Side-chain substitutions in a nanobody against the B5T-overexpressed gene protein

Our target is the B5T-overexpressed gene protein: MAAPCKAVIVPGNGGEDMATHGWYSWVKRKLEQIPGFQCLAKNMPDPITARESIWLPFMETELHCDEETIIIGHSSGAIAAMRYAETHRVCAIVLVSAYTSDLGDDNERASGYFSRPWQWEKIKANCPHIVQFGSTDDPFLPWKEQQEVANRLEAKLYRFTDRGHFQNTEFHELVSVVKSMLEVPG

Our binder starts as this nanobody: DVQLVESGGGLVQAGGSLRLSCAASGFTISDASLYWGRQAPGKGREWVSGINKNDRFIYYADSVKGRFTISRDNAKNTLYLQMNNLKPEDTALYYCARVEGLMPPKTYWGQGTQVTVSS

Here is the predicted structure of the unmutated complex.
Amino acid sequence: MAAPCKAVIVPGNGGEDMATHGWYSWVKRKLEQIPGFQCLAKNMPDPITARESIWLPFMETELHCDEETIIIGHSSGAIAAMRYAETHRVCAIVLVSAYTSDLGDDNERASGYFSRPWQWEKIKANCPHIVQFGSTDDPFLPWKEQQEVANRLEAKLYRFTDRGHFQNTEFHELVSVVKSMLEVPG
Amino acid sequence: DVQLVESGGGLVQAGGSLRLSCAASGFTISDASLYWGRQAPGKGREWVSGINKNDRFIYYADSVKGRFTISRDNAKNTLYLQMNNLKPEDTALYYCARVEGLMPPKTYWGQGTQVTVSS
Repeated sequence: MAAPCKAVIVPGNGGEDMATHGWYSWVKRKLEQIPGFQCLAKNMPDPITARESIWLPFMETELHCDEETIIIGHSSGAIAAMRYAETHRVCAIVLVSAYTSDLGDDNERASGYFSRPWQWEKIKANCPHIVQFGSTDDPFLPWKEQQEVANRLEAKLYRFTDRGHFQNTEFHELVSVVKSMLEVPG
Repeated sequence: DVQLVESGGGLVQAGGSLRLSCAASGFTISDASLYWGRQAPGKGREWVSGINKNDRFIYYADSVKGRFTISRDNAKNTLYLQMNNLKPEDTALYYCARVEGLMPPKTYWGQGTQVTVSS
């Protein structure tokens, strides 16, 4: 593993403001306390549908995701992180509320992420560190799909029973995991 | 019964302005996230602008930033899109939508109003 990484937070779809919704800004602030470490969290274009054709180029050109980047993806952002890693080398992906199908929903289908098989081996080849946070009580995402991601990617799975769709405002476990990737003590 | 009725479209010359309205009924717009989308002939849908409940997040597509302004009037239960400096590529069916819930968001659409920008 080469020089210090940077992190990028890619949110879920739905158009929520990253500065105030959930744990995004809280995690960004904690990671920015690490000397020399940058964390980028921008409100995304096409925020409702999160189209692959828009989000992946944005991640490359505006969020500067590269081989020194830890991509922290939540929900649709986890899906975008996985598809990005099929074709781009990155330092790590940290998946929060990941899933595998369009859930039978027209908006998810229109996103484009689910129109072809997942290239699990390419993701693993491009991304040496894969961490996943999942919760069995997620009201939107079947546990079976969350488990499928963990199995296929051989992800380090942190399994919860009470975190729902991870709309918490603080996320200590995520910060701890990122710090451990950098070998920075708590 | 949720309804969204768009109006204010029409034919306008390049450089001109239009103001679209979206009258809502069956719900209170201040409690909802509302978006404008558009679809040009032969192209996919595009989200143009949106405003979340409590006005804490306003979205604009890069193609319209600085030219379009979204707003709402809670007393009239109406969403607006002020479109300035219109270009031929803005020609599309414009519709408003209520977006609610998370993962996946549910979207309730209006019928749309046609905007045609001539050069």

The site is mostly loops. On the target, P45, P47 and I48 offer a nonpolar surface, N13 through D17 form a more polar stretch, and Y99, F140, L141 and H165 make a patch rich in rings. Numbering runs sequentially along each chain, with no antibody scheme. Every structure and effect here comes from comparing computed models, and none is measured. We compare each variant with the template, meaning the best design so far.

We begin with F57->Y in CDR2, which is predicted to be neutral. The phenylalanine lies against target G15, D17 and N43. With tyrosine, the nanobody docks differently, and the residue meets target P139 through P142 while hydrogen bonding to the backbone of D138. This alternative pose shows no advantage, so we keep F57.

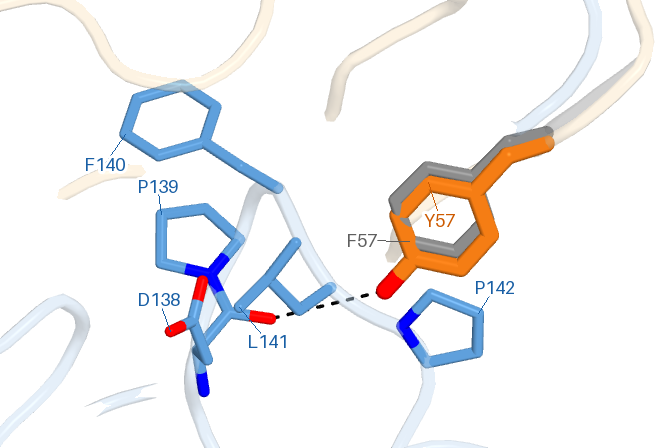
F57->Y near target D138 through P142, with the old binder laid onto the new pose, the old side chain gray, the new one orange and target residues blue. Only one of the repeated predictions is pictured each time, with dashes for its possible hydrogen bonds; a bond that most other predictions lack is treated as absent in the text.

With T107->I in CDR3, predicted binding is stronger. Threonine only grazes target I48, whereas isoleucine rests against both I48 and N107 of the target. Replacing a hydroxyl with more hydrocarbon probably suits the nonpolar I48, even though binder L102 loses contact with target F140. This variant becomes the template.

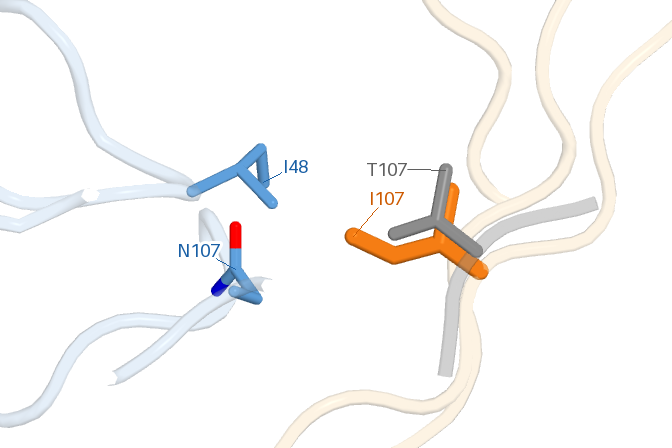
T107->I beside target I48 and N107.

Y59->Q, in CDR2, is predicted to impair binding severely. The tyrosine lies against target P45 and P47 and hydrogen bonds to the backbone of D46. The variant cannot be placed reliably, so we have no new contacts to read. Glutamine can form hydrogen bonds, but presumably cannot replace a flat ring against two prolines.

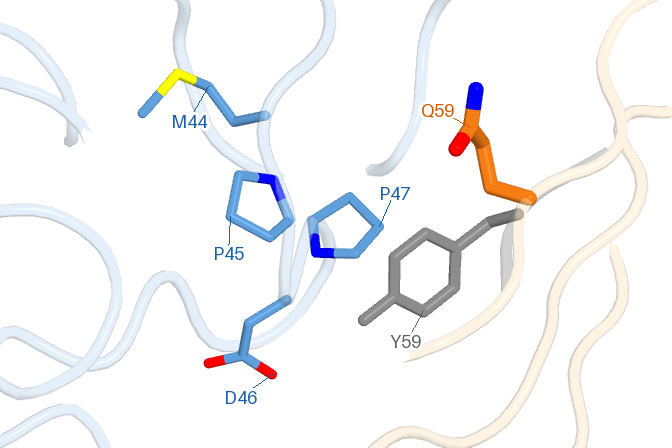
Y59->Q, overlaid on the template's pose, with target M44 through D46 and P47.

For F57->S/V99->K, the predicted effect is strongly negative. In the template, binder F57 touches target D17, and binder V99 touches target I48. The variant has no dependable pose. Losing the ring could be costly, as could putting a charge beside I48, and we cannot separate the two.

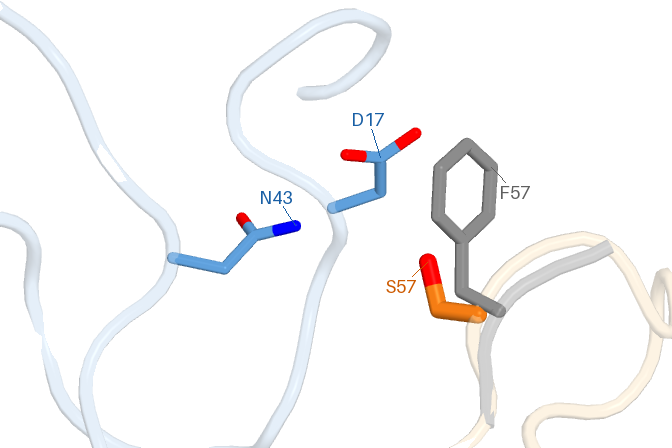
F57->S, overlaid on the template's pose, with target D17 and N43.

F57->Y/M103->F leaves predicted binding about the same. Binder residue 57 trades target D17 for G15 and N43. In CDR3, the methionine contacts target Y99, E108, L141 and H165, and phenylalanine keeps these while adding target L103 and F140. Touching more of the target brings this pair no net gain, and neither substitution is kept.

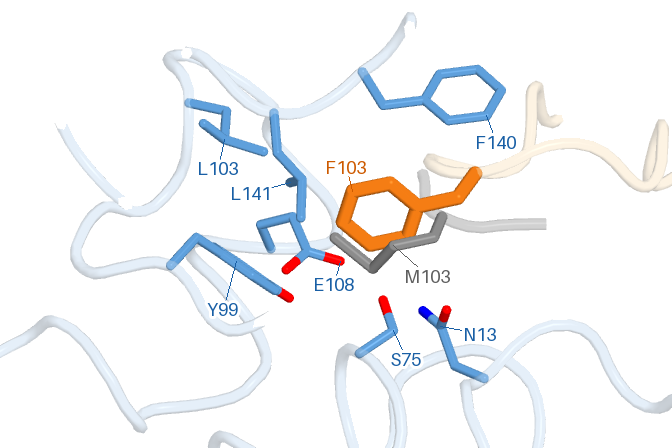
M103->F among target Y99, L103, E108, F140 and L141.

Next is Y35->F/P104->T, where predicted binding is much weaker. Binder Y35, in CDR1, sits against target P47 and I48, and binder P104, in CDR3, against target D105. The variant's placement is uncertain. It lacks both the tyrosine hydroxyl and the proline ring that restrains the backbone, and either loss might matter.

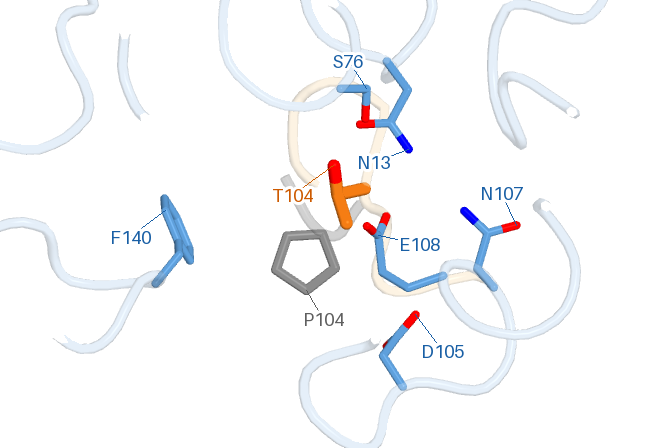
P104->T, overlaid on the template's pose, near target N13, D105, E108 and F140.

Y59->V/M103->N is predicted to be highly deleterious. Valine has neither the ring that covers target P45 and P47 nor a group to hydrogen bond with the D46 backbone. Asparagine is shorter and more polar than the methionine that reaches target Y99 and L141. Both look like poor matches, but with no trustworthy pose that remains an inference.

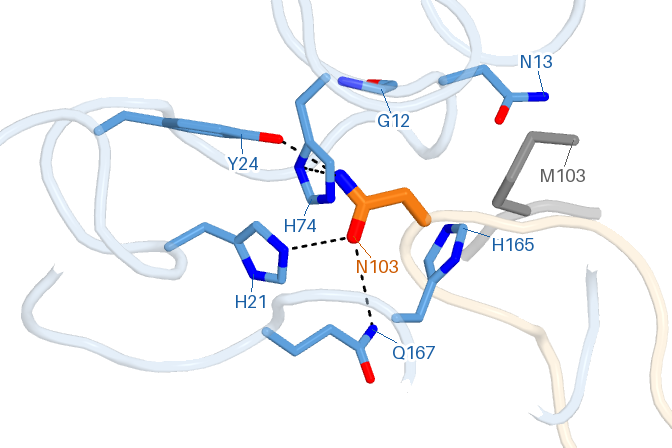
M103->N with target N13, H21, Y24, H74 and H165.

With Y35->T/P104->N, predicted binding again falls sharply. No convincing pose emerges to replace the contacts of binder Y35 with target P47 and I48, or of binder P104 with target D105. Both variants at this pair of positions remove the proline, but both also alter the tyrosine, so neither tells us which matters more.

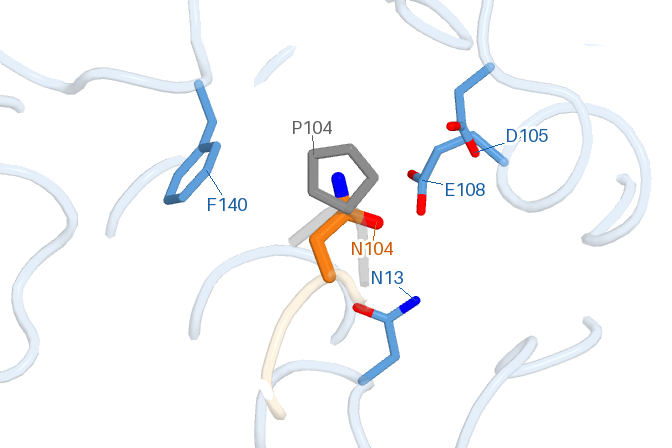
P104->N, overlaid on the template's pose, near target N13, D105, E108 and F140.

Now take G101->P/L102->H in CDR3, whose predicted effect is large and positive. Glycine skims target G14, and proline only skims E16. Next door, leucine lies against target G14 and H21, while histidine meets F140 instead. Binder P104 gains target L103 and E108, as binder M103 lets go of E108. Proline may stiffen the loop in a useful shape, and the F140 contact may help, but the credit belongs to the pair. Both go into the template.

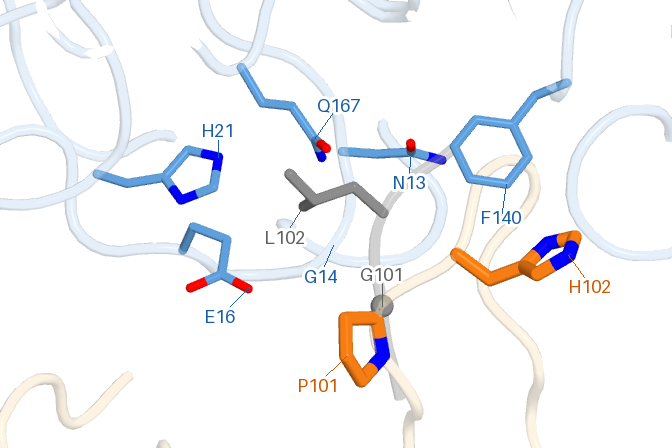
G101->P/L102->H with target G14, E16, H21 and F140.

N52->Y/H102->I makes predicted binding far weaker. Binder N52, in CDR2, hydrogen bonds to the backbone of target G15. Tyrosine spreads over target G15, E16 and D17 without that bond. Isoleucine keeps the contact with target F140, and binder P101 and M103 pick up target E16 and E108, respectively. A bulky ring may fit this polar stretch poorly, though the isoleucine could also contribute.

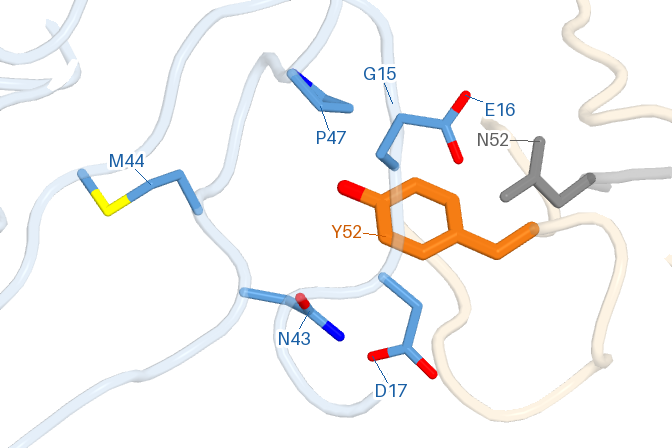
N52->Y beside target G15, E16, D17 and N43.

N52->H/R56->Y is predicted to impair binding. Histidine preserves the hydrogen bond to the backbone of target G15 and also leans on that residue, while binder F57 loses touch with it. At binder position 56, arginine brushes target D17, and tyrosine brushes D17 and T20. Keeping the hydrogen bond is evidently not enough here, perhaps because the added rings disturb how CDR2 sits.

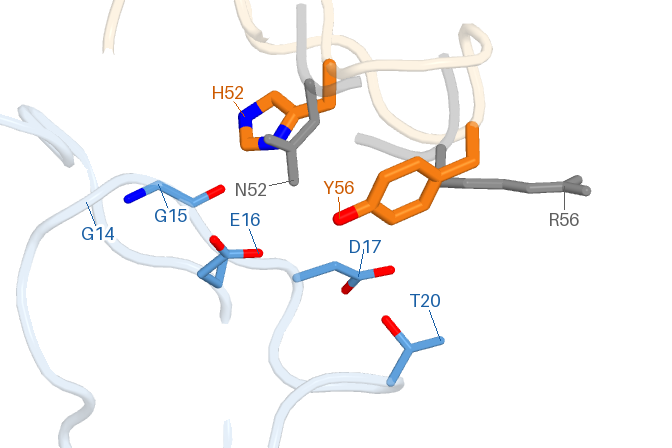
N52->H/R56->Y with target G14 through D17 and T20.

For F57->S/M103->I, the predicted effect is strongly negative. In the template, binder F57 covers target G15, D17 and N43, and binder M103 reaches target Y99, F140, L141 and H165. The variant finds no reliable docking. Serine may be too small, or branched isoleucine unable to follow the path of a flexible methionine, or both.

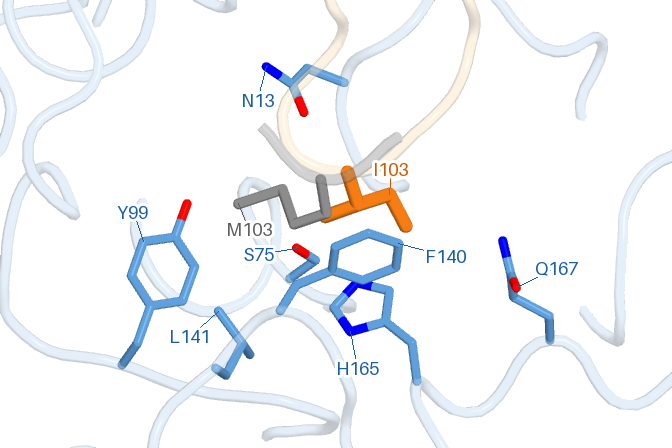
M103->I among target Y99, F140, L141 and H165.

R56->T/H102->T is predicted to be beneficial. Threonine at binder position 56 settles against target D17, which arginine hardly reaches. The other threonine maintains the contact with target F140, and binder P101 now rests on target E16. Compact side chains may let these loops sit closer, although we cannot say which substitution is responsible. We carry both forward in the template.

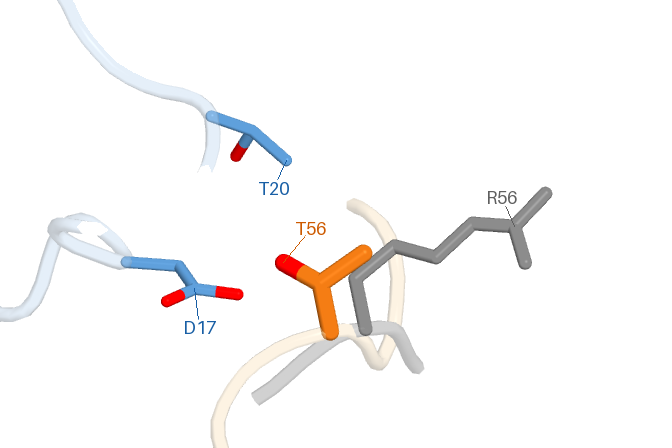
R56->T beside target D17 and T20.

With P104->A alone, predicted binding is much weaker. Proline fits against target L103, D105 and E108, while alanine makes only glancing contact with target N13 and E108. Binder T56 also loses target D17, and binder P105 loses target N13. This variant isolates the proline, and the spread of the losses suggests that it shapes the loop as well as supplying contact surface.

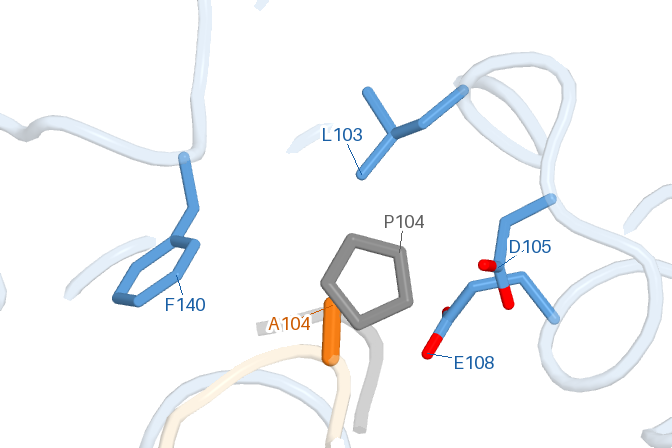
P104->A with target L103, D105, E108 and F140.

M103->F on its own is predicted to be deleterious. The ring retains the methionine's contacts and adds target L103 and E108. However, binder T56 loses target D17, binder P101 loses target E16, and binder P104 loses target L103. The ring may gain its place at the expense of other residues. Its earlier neutral result came alongside F57->Y and with a different CDR3, so the cost seems to depend on context.

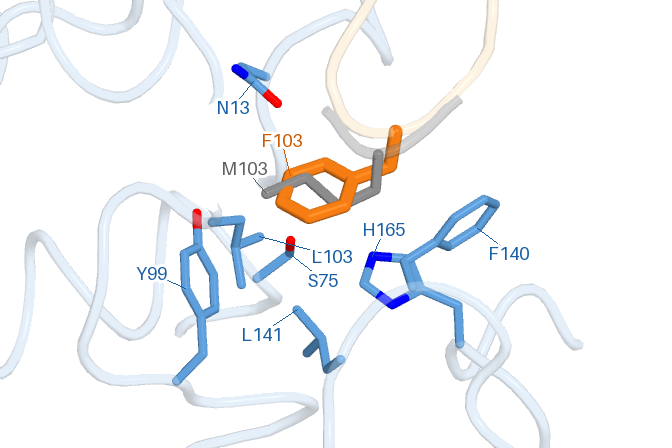
M103->F among target Y99, L103, F140, L141 and H165.

The best design overall carries R56->T/G101->P/L102->T/T107->I, with a confidently modelled interface and far stronger predicted binding than the start. Here is its sequence: DVQLVESGGGLVQAGGSLRLSCAASGFTISDASLYWGRQAPGKGREWVSGINKNDTFIYYADSVKGRFTISRDNAKNTLYLQMNNLKPEDTALYYCARVEPTMPPKIYWGQGTQVTVSS

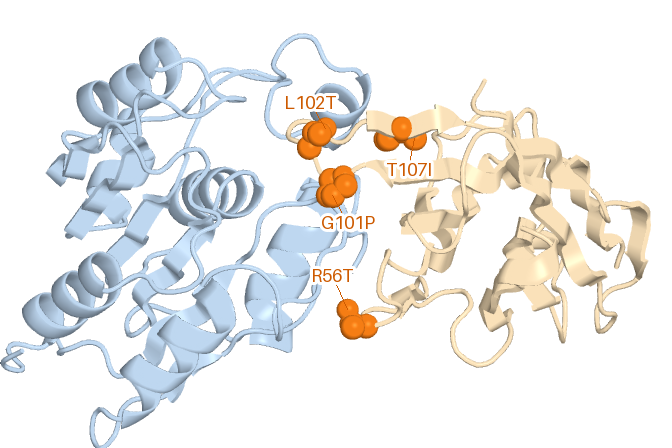
The whole final complex, with the target pale blue, the binder pale orange and the side chains that differ from the start as orange spheres.

So what does this target want from a binder? Around target P45, P47 and I48, the predictions favor aromatic and nonpolar side chains, supplied by binder Y35, W47, Y59, V99 and I107. Single substitutions support tyrosine at 59 and isoleucine at 107 most directly. Hydrogen bonds border this surface, from binder Y59, W47 and the R45 backbone to target D46, T49 and R51, respectively.

In the binder's CDR3, the predictions favor a flexible methionine at 103, reaching the patch around target Y99 and F140, and a proline at 104. Proline at 101 and compact threonines at 56 and 102 are favored too, though only as members of pairs. The best design also keeps an aromatic ring at 57 and a small polar asparagine at 52, although that asparagine no longer shows its hydrogen bond.

The predictions argue against glutamine at binder position 59, alanine at 104 and, in the final loop, phenylalanine at 103. Less directly, they caution against serine at 57, lysine at 99, rings at 52, shorter side chains at 103 and replacing Y35. An added contact is worth judging by what happens to the rest of the interface.